# Designing a minibinder for a Nif11 domain protein

The target is a bacterial Nif11 domain-containing protein. Its binding site combines hydrophobic and aromatic side chains on helices with a largely polar loop.

Target sequence: MARIEVVNFLQKLVHQSELQTKLKTLPKLEVLTYAAQAGYKFTEQEFDDTVWELEIYLANKLGENFDLTFSLWETMWGKYYLEYLAANVIDSLSQKEIDEFLNR

Starting binder, 74 residues: SIDYEGMTIEELLEAAKALLDAVKAAGMPEELIAAAREFYEKVFELKRSRPKDAEGKLRYYARQLRILVKFASQ

Predicted structure:
Amino acid sequence: MARIEVVNFLQKLVHQSELQTKLKTLPKLEVLTYAAQAGYKFTEQEFDDTVWELEIYLANKLGENFDLTFSLWETMWGKYYLEYLAANVIDSLSQKEIDEFLNR
Amino acid sequence: SIDYEGMTIEELLEAAKALLDAVKAAGMPEELIAAAREFYEKVFELKRSRPKDAEGKLRYYARQLRILVKFASQ
Repeated sequence: MARIEVVNFLQKLVHQSELQTKLKTLPKLEVLTYAAQAGYKFTEQEFDDTVWELEIYLANKLGENFDLTFSLWETMWGKYYLEYLAANVIDSLSQKEIDEFLNR
Repeated sequence: SIDYEGMTIEELLEAAKALLDAVKAAGMPEELIAAAREFYEKVFELKRSRPKDAEGKLRYYARQLRILVKFASQ
């Protein structure tokens, strides 16, 4: 399931700081190419959809209204966005919450 | 420091403008300047339009401001 593949990739980045440092300076296409070469099976669209769903899930947990017309991931890709996803989205969720997200 | 729980739309807009000015003056990477600019524009639109869900969007934008400030601070 592509959602699981995307989450597994992002969790790897949380746990492997050297890998995150290497990839966070790359353009999106190169990061996604790395993921494919490392054996993760998802398309760019599947990656984007999962990220939107994760951000919505996090916003709902925090009592916020997520703004679909503005997201840091679209604006900050390159140096900052991968760090944002790892540190401010995935790492903000417990493993129980991640498991719940995946079973939805 | 930013108190995102008590922040008004006016305070958020003021902080967003200050952040944009600061990152431009510091010559920060273009990705961060672009993010700060787009963020300021979205907050400006939130103040102008005052939608019924503004409080929930204010909380979301306040959290985004905190994240942007962290990146600007290294």

The loop includes target Glu64, Asn65, Asp67 and Phe70, while the helices supply Leu72, Met76, Tyr80 and Tyr84, among others. The binder meets them mainly with its second and third helices. All structures and binding outcomes here are computer predictions, not measurements. Each mutant is built on and compared with the current lead, initially the starting binder.

1. I67T puts a small polar side chain on helix 3, where isoleucine rests against target Leu72, Tyr84 and Asn88. Predicted binding is about the same, and the edit is not kept. Threonine still touches Leu72 and Tyr84 and hydrogen-bonds to Asn88, perhaps offsetting the lost hydrophobic bulk.

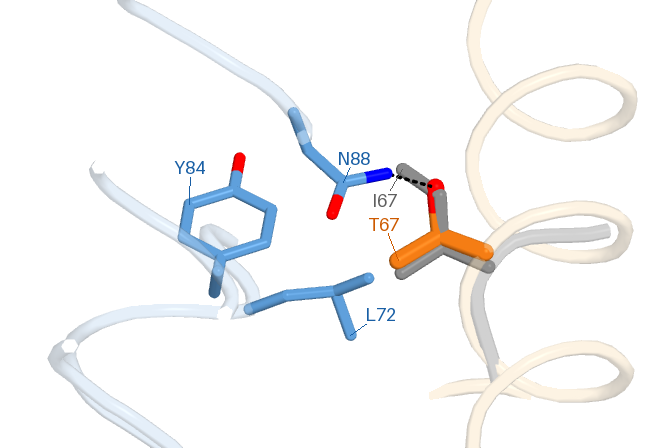
I67T, with the old side chain gray, the new one orange, and target Leu72, Tyr84 and Asn88 blue. Only one of the repeated predictions is pictured each time, with dashes for its possible hydrogen bonds; the text counts only contacts that most of the models share.

2. Y61R replaces a helix 3 tyrosine that touches and hydrogen-bonds to target Asp67. The mutant is predicted to bind more weakly. It has no reliable pose, so contacts cannot explain why a positive charge does poorly near this aspartate.

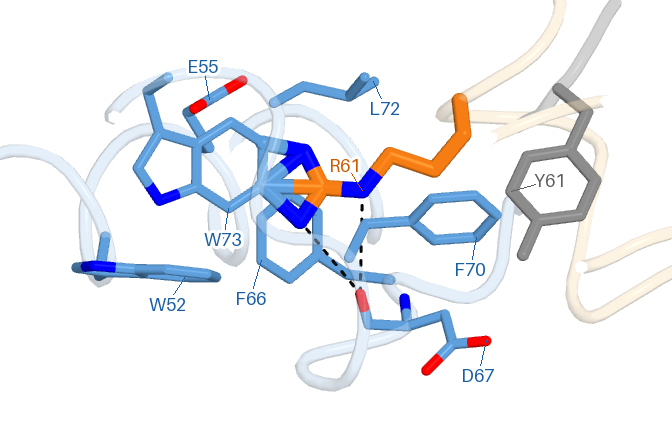
Y61R near target Phe66, Asp67 and Phe70.

3. D53N removes the charge from a binder loop residue with a backbone hydrogen bond to target Asn65. This mutant is predicted to bind more tightly and becomes the current lead. Asparagine lies against Asn65, and shedding a negative charge near the target's acidic loop may help.

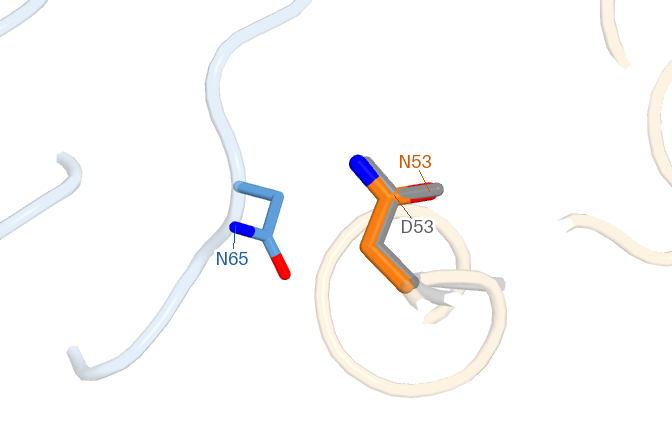
D53N beside target Asn65.

4. Y60F takes the hydroxyl off a helix 3 tyrosine that contacts target Glu64, Phe66 and Asp67 and hydrogen-bonds to the Phe70 backbone. Tighter binding is predicted, and the edit is kept. Phenylalanine retains those neighbors and trades the bond for packing against Phe70, suggesting that the ring matters more than the hydroxyl.

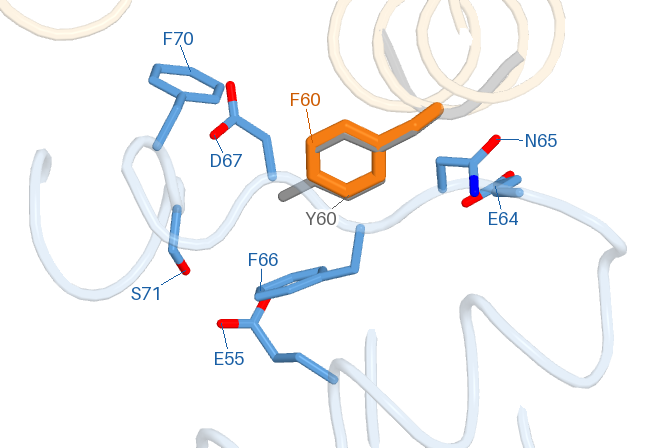
Y60F among target Glu64, Phe66, Asp67 and Phe70.

5. E31P/F71Y changes a helix 2 glutamate touching target Met76, Gly78 and Lys79, and a helix 3 phenylalanine touching Tyr80, Glu83 and Tyr84. The mutant is predicted to bind more weakly. Proline only grazes Thr75 and Met76, while tyrosine hydrogen-bonds to Asn88 and the Tyr84 backbone. Lost packing or the cost of burying a hydroxyl could each be responsible.

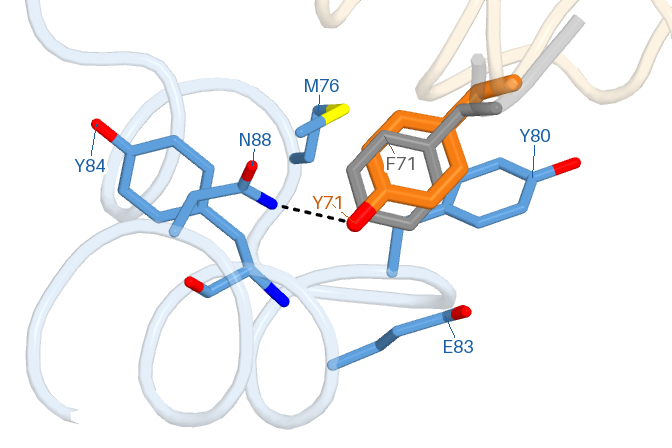
F71Y with target Tyr80, Glu83, Tyr84 and Asn88.

6. L32I moves the branch point of a helix 2 side chain that leans on target Tyr80. The prediction is weaker binding. Isoleucine still meets Tyr80, so the contacts offer no explanation, though its lower helix propensity might contribute.

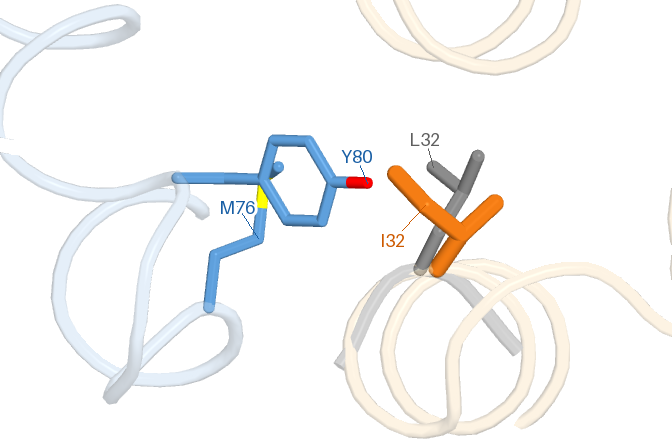
L32I beside target Met76 and Tyr80.

7. E31D shortens the glutamate lying along target Met76, Gly78 and Lys79. This version is expected to bind more weakly. Aspartate touches Met76 and Tyr80 but leaves Gly78 and Lys79. Since the charge is unchanged, reach or helix stability probably matters.

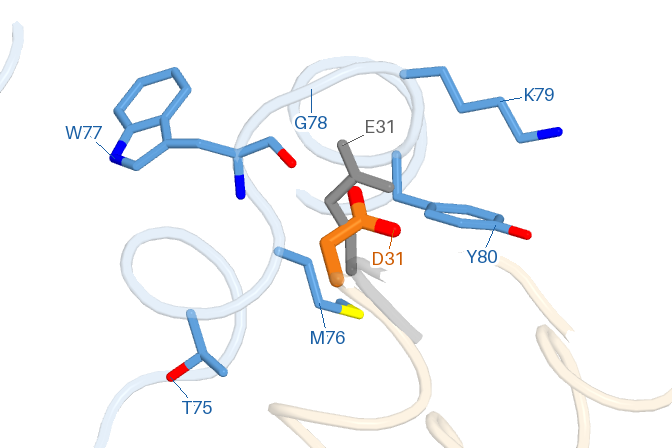
E31D near target Met76, Gly78, Lys79 and Tyr80.

8. R59H replaces a helix 3 arginine that hydrogen-bonds to the backbone of target Gly63. The mutant is predicted to bind far more weakly. Histidine merely brushes Glu64 and seems too short to reach that backbone.

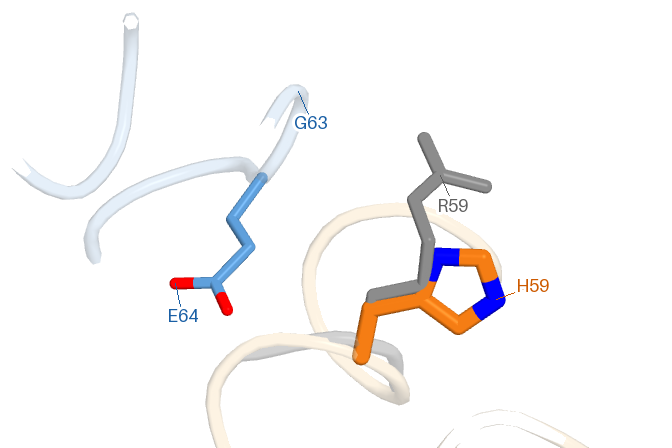
R59H with target Gly63 and Glu64.

9. Q64R introduces a charge on helix 3, where glutamine sits against target Phe70 and Leu72. Far weaker binding is predicted, with no dependable pose. A long, charged side chain may be hard to accommodate beside these hydrophobic residues.

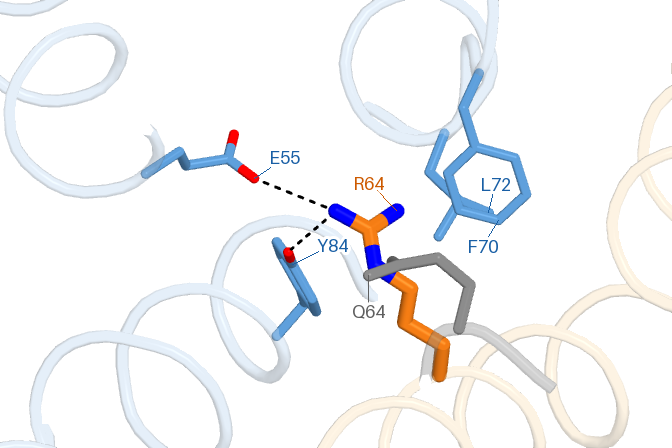
Q64R among target Glu55, Phe70, Leu72 and Tyr84.

10. F39H/R59P alters a helix 2 phenylalanine touching target Phe70, along with the arginine bonded to target Gly63. The result is predicted to bind much more weakly. Histidine keeps the Phe70 contact, but proline hardly reaches Glu64. Binder Lys57 gains a salt bridge to target Asp67, while binder Gly56 loses its backbone bond to Asn65 and binder Arg63 leaves Leu58. Proline may distort helix 3, although the edits' effects cannot be separated.

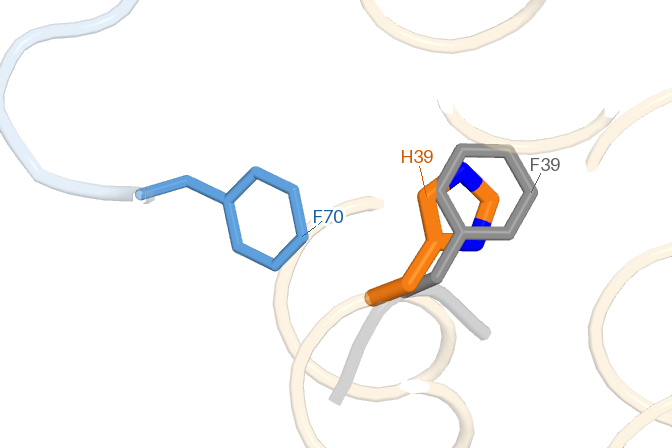
F39H beside target Phe70.

11. R63M swaps out a helix 3 arginine that lies against target Leu58 and Leu62 and forms a salt bridge with Glu64. Predicted binding is far weaker, and the pose is uncertain. Methionine can mimic arginine's hydrocarbon stem but not its charge, so the missing salt bridge is a likely cause.

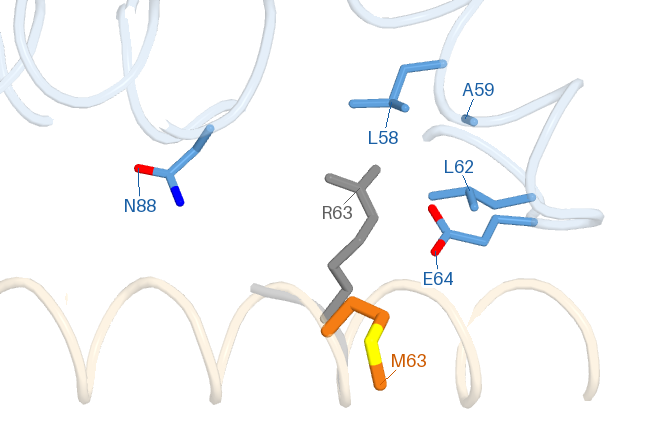
R63M overlaid on the earlier design's pose, with target Leu58, Leu62 and Glu64.

12. F60H places a smaller, polar ring where phenylalanine meets target Glu64, Phe66, Asp67 and Phe70. The mutant is expected to bind far more weakly. Histidine hydrogen-bonds to Glu64 but loses Asp67 and Phe70, and the new bond apparently cannot replace that broad packing.

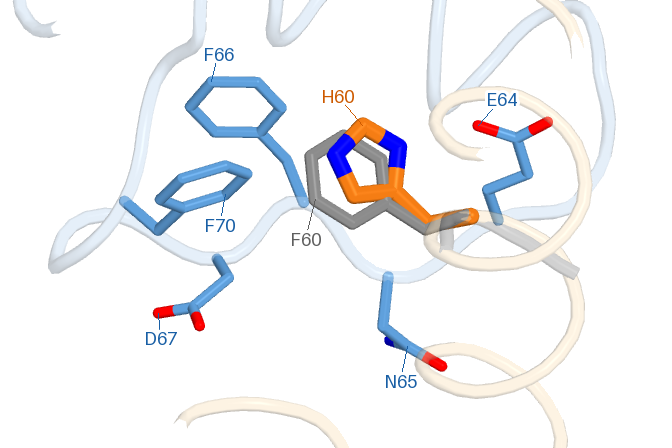
F60H among target Glu64, Phe66, Asp67 and Phe70.

13. E31L substitutes a hydrophobic side chain for the glutamate beside target Met76, Gly78 and Lys79. Much weaker binding is predicted. No trustworthy pose emerges, but a branched, nonpolar residue may be a poor match for this partly polar patch.

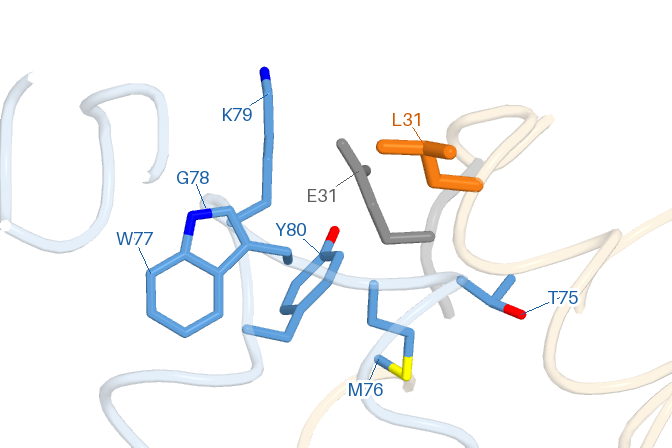
E31L near target Met76, Gly78 and Lys79.

14. A25S/F60Y changes a helix 1 alanine with no stable target contact and restores the hydroxyl to the ring facing target Glu64, Phe66, Asp67 and Phe70. Predicted binding is essentially unchanged, so the current lead stays. Serine has no lasting partner either, tyrosine adds contact with Asn65, and binder Arg59 gains a hydrogen bond to the target's Leu62 backbone. Given mutant 4, the preference for phenylalanine may depend on context.

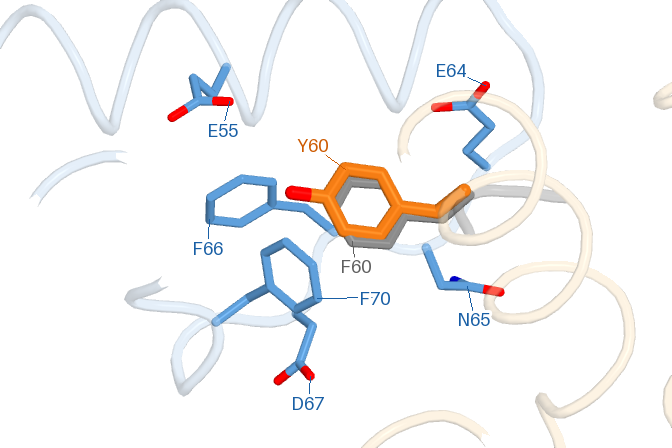
F60Y with target Glu64, Asn65, Phe66, Asp67 and Phe70.

15. L32F/E38Q edits helix 2, enlarging the leucine on target Tyr80 and neutralizing a glutamate that touches Phe70 and hydrogen-bonds to Thr75. The mutant is predicted to bind more tightly and becomes the current lead. Phenylalanine spans Met76 and Tyr80, glutamine just skims Leu72, and binder Leu68 loses its Leu72 contact. Wider aromatic packing could explain the gain, but neither edit is tested alone.

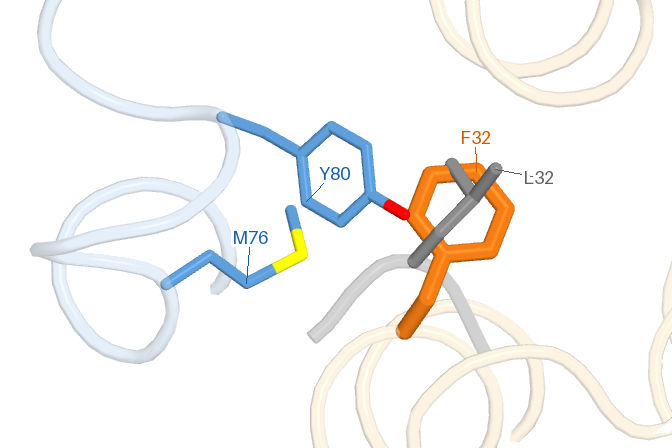
L32F beside target Met76 and Tyr80.

16. F32L/R63K returns the ring on target Met76 and Tyr80 to leucine, and puts lysine in place of the arginine contacting Leu58, Leu62 and Glu64. This combination is predicted to bind far more weakly and cannot be placed with confidence. Positive charge alone may not suffice at binder position 63, though losing the ring could also contribute.

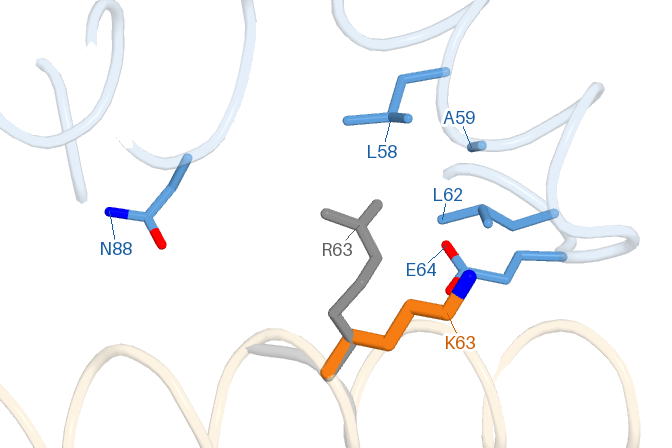
R63K overlaid on the earlier design's pose, with target Leu58, Leu62 and Glu64.

17. R63E reverses the charge of the arginine paired with target Glu64. Far weaker binding is predicted, again without a reliable pose. Replacing a salt bridge with repulsion between acids is a plausible reason.

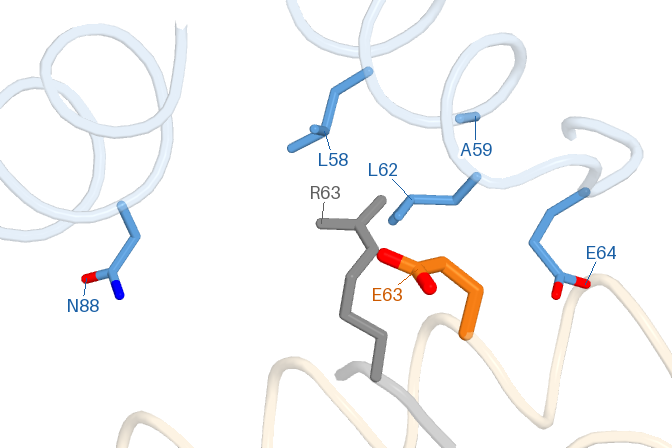
R63E near target Leu58, Leu62 and Glu64.

The best design is mutant 15, which carries L32F/E38Q/D53N/Y60F. It is predicted to bind far more tightly than the start, with a confidently modelled interface.

Final sequence: SIDYEGMTIEELLEAAKALLDAVKAAGMPEEFIAAARQFYEKVFELKRSRPKNAEGKLRFYARQLRILVKFASQ

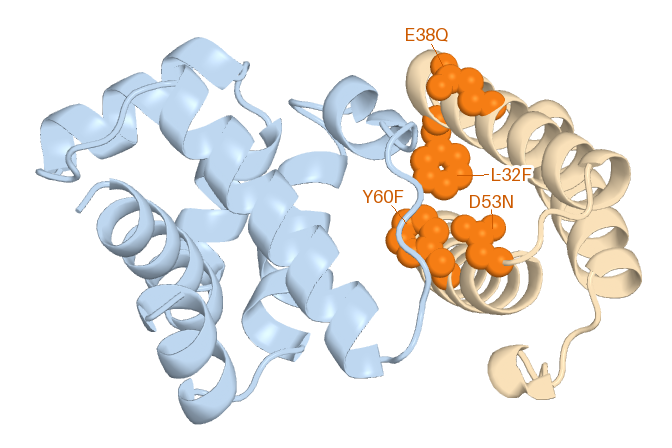
The final complex, with the target pale blue, the binder pale orange and side chains that differ from the start as orange spheres.

The predictions favor a binder whose third helix combines arginines with aromatic rings. Arg63 pairs with target Glu64, Phe60 covers the target loop, and Tyr61 hydrogen-bonds to target Asp67. Neutral Gln64 touches target Phe70 and bonds to Trp73, against which binder Ile67, Leu68 and Phe71 also rest. Binder position 67 tolerates threonine, while Arg59 is favored despite having no steady contact in the final model.

On helix 2, the favored set is glutamate at position 31, phenylalanine at 32 across target Met76 and Tyr80, and the accompanying glutamine at 38. In the binder's loop, asparagine is preferred to aspartate at 53.

The predictions argue against replacing Arg59 or Arg63, and against histidine at binder position 60, arginine at 61 or 64, isoleucine at 32, and aspartate or leucine at 31. Here, a new hydrogen bond is no guarantee of tighter predicted binding, especially when it costs packing.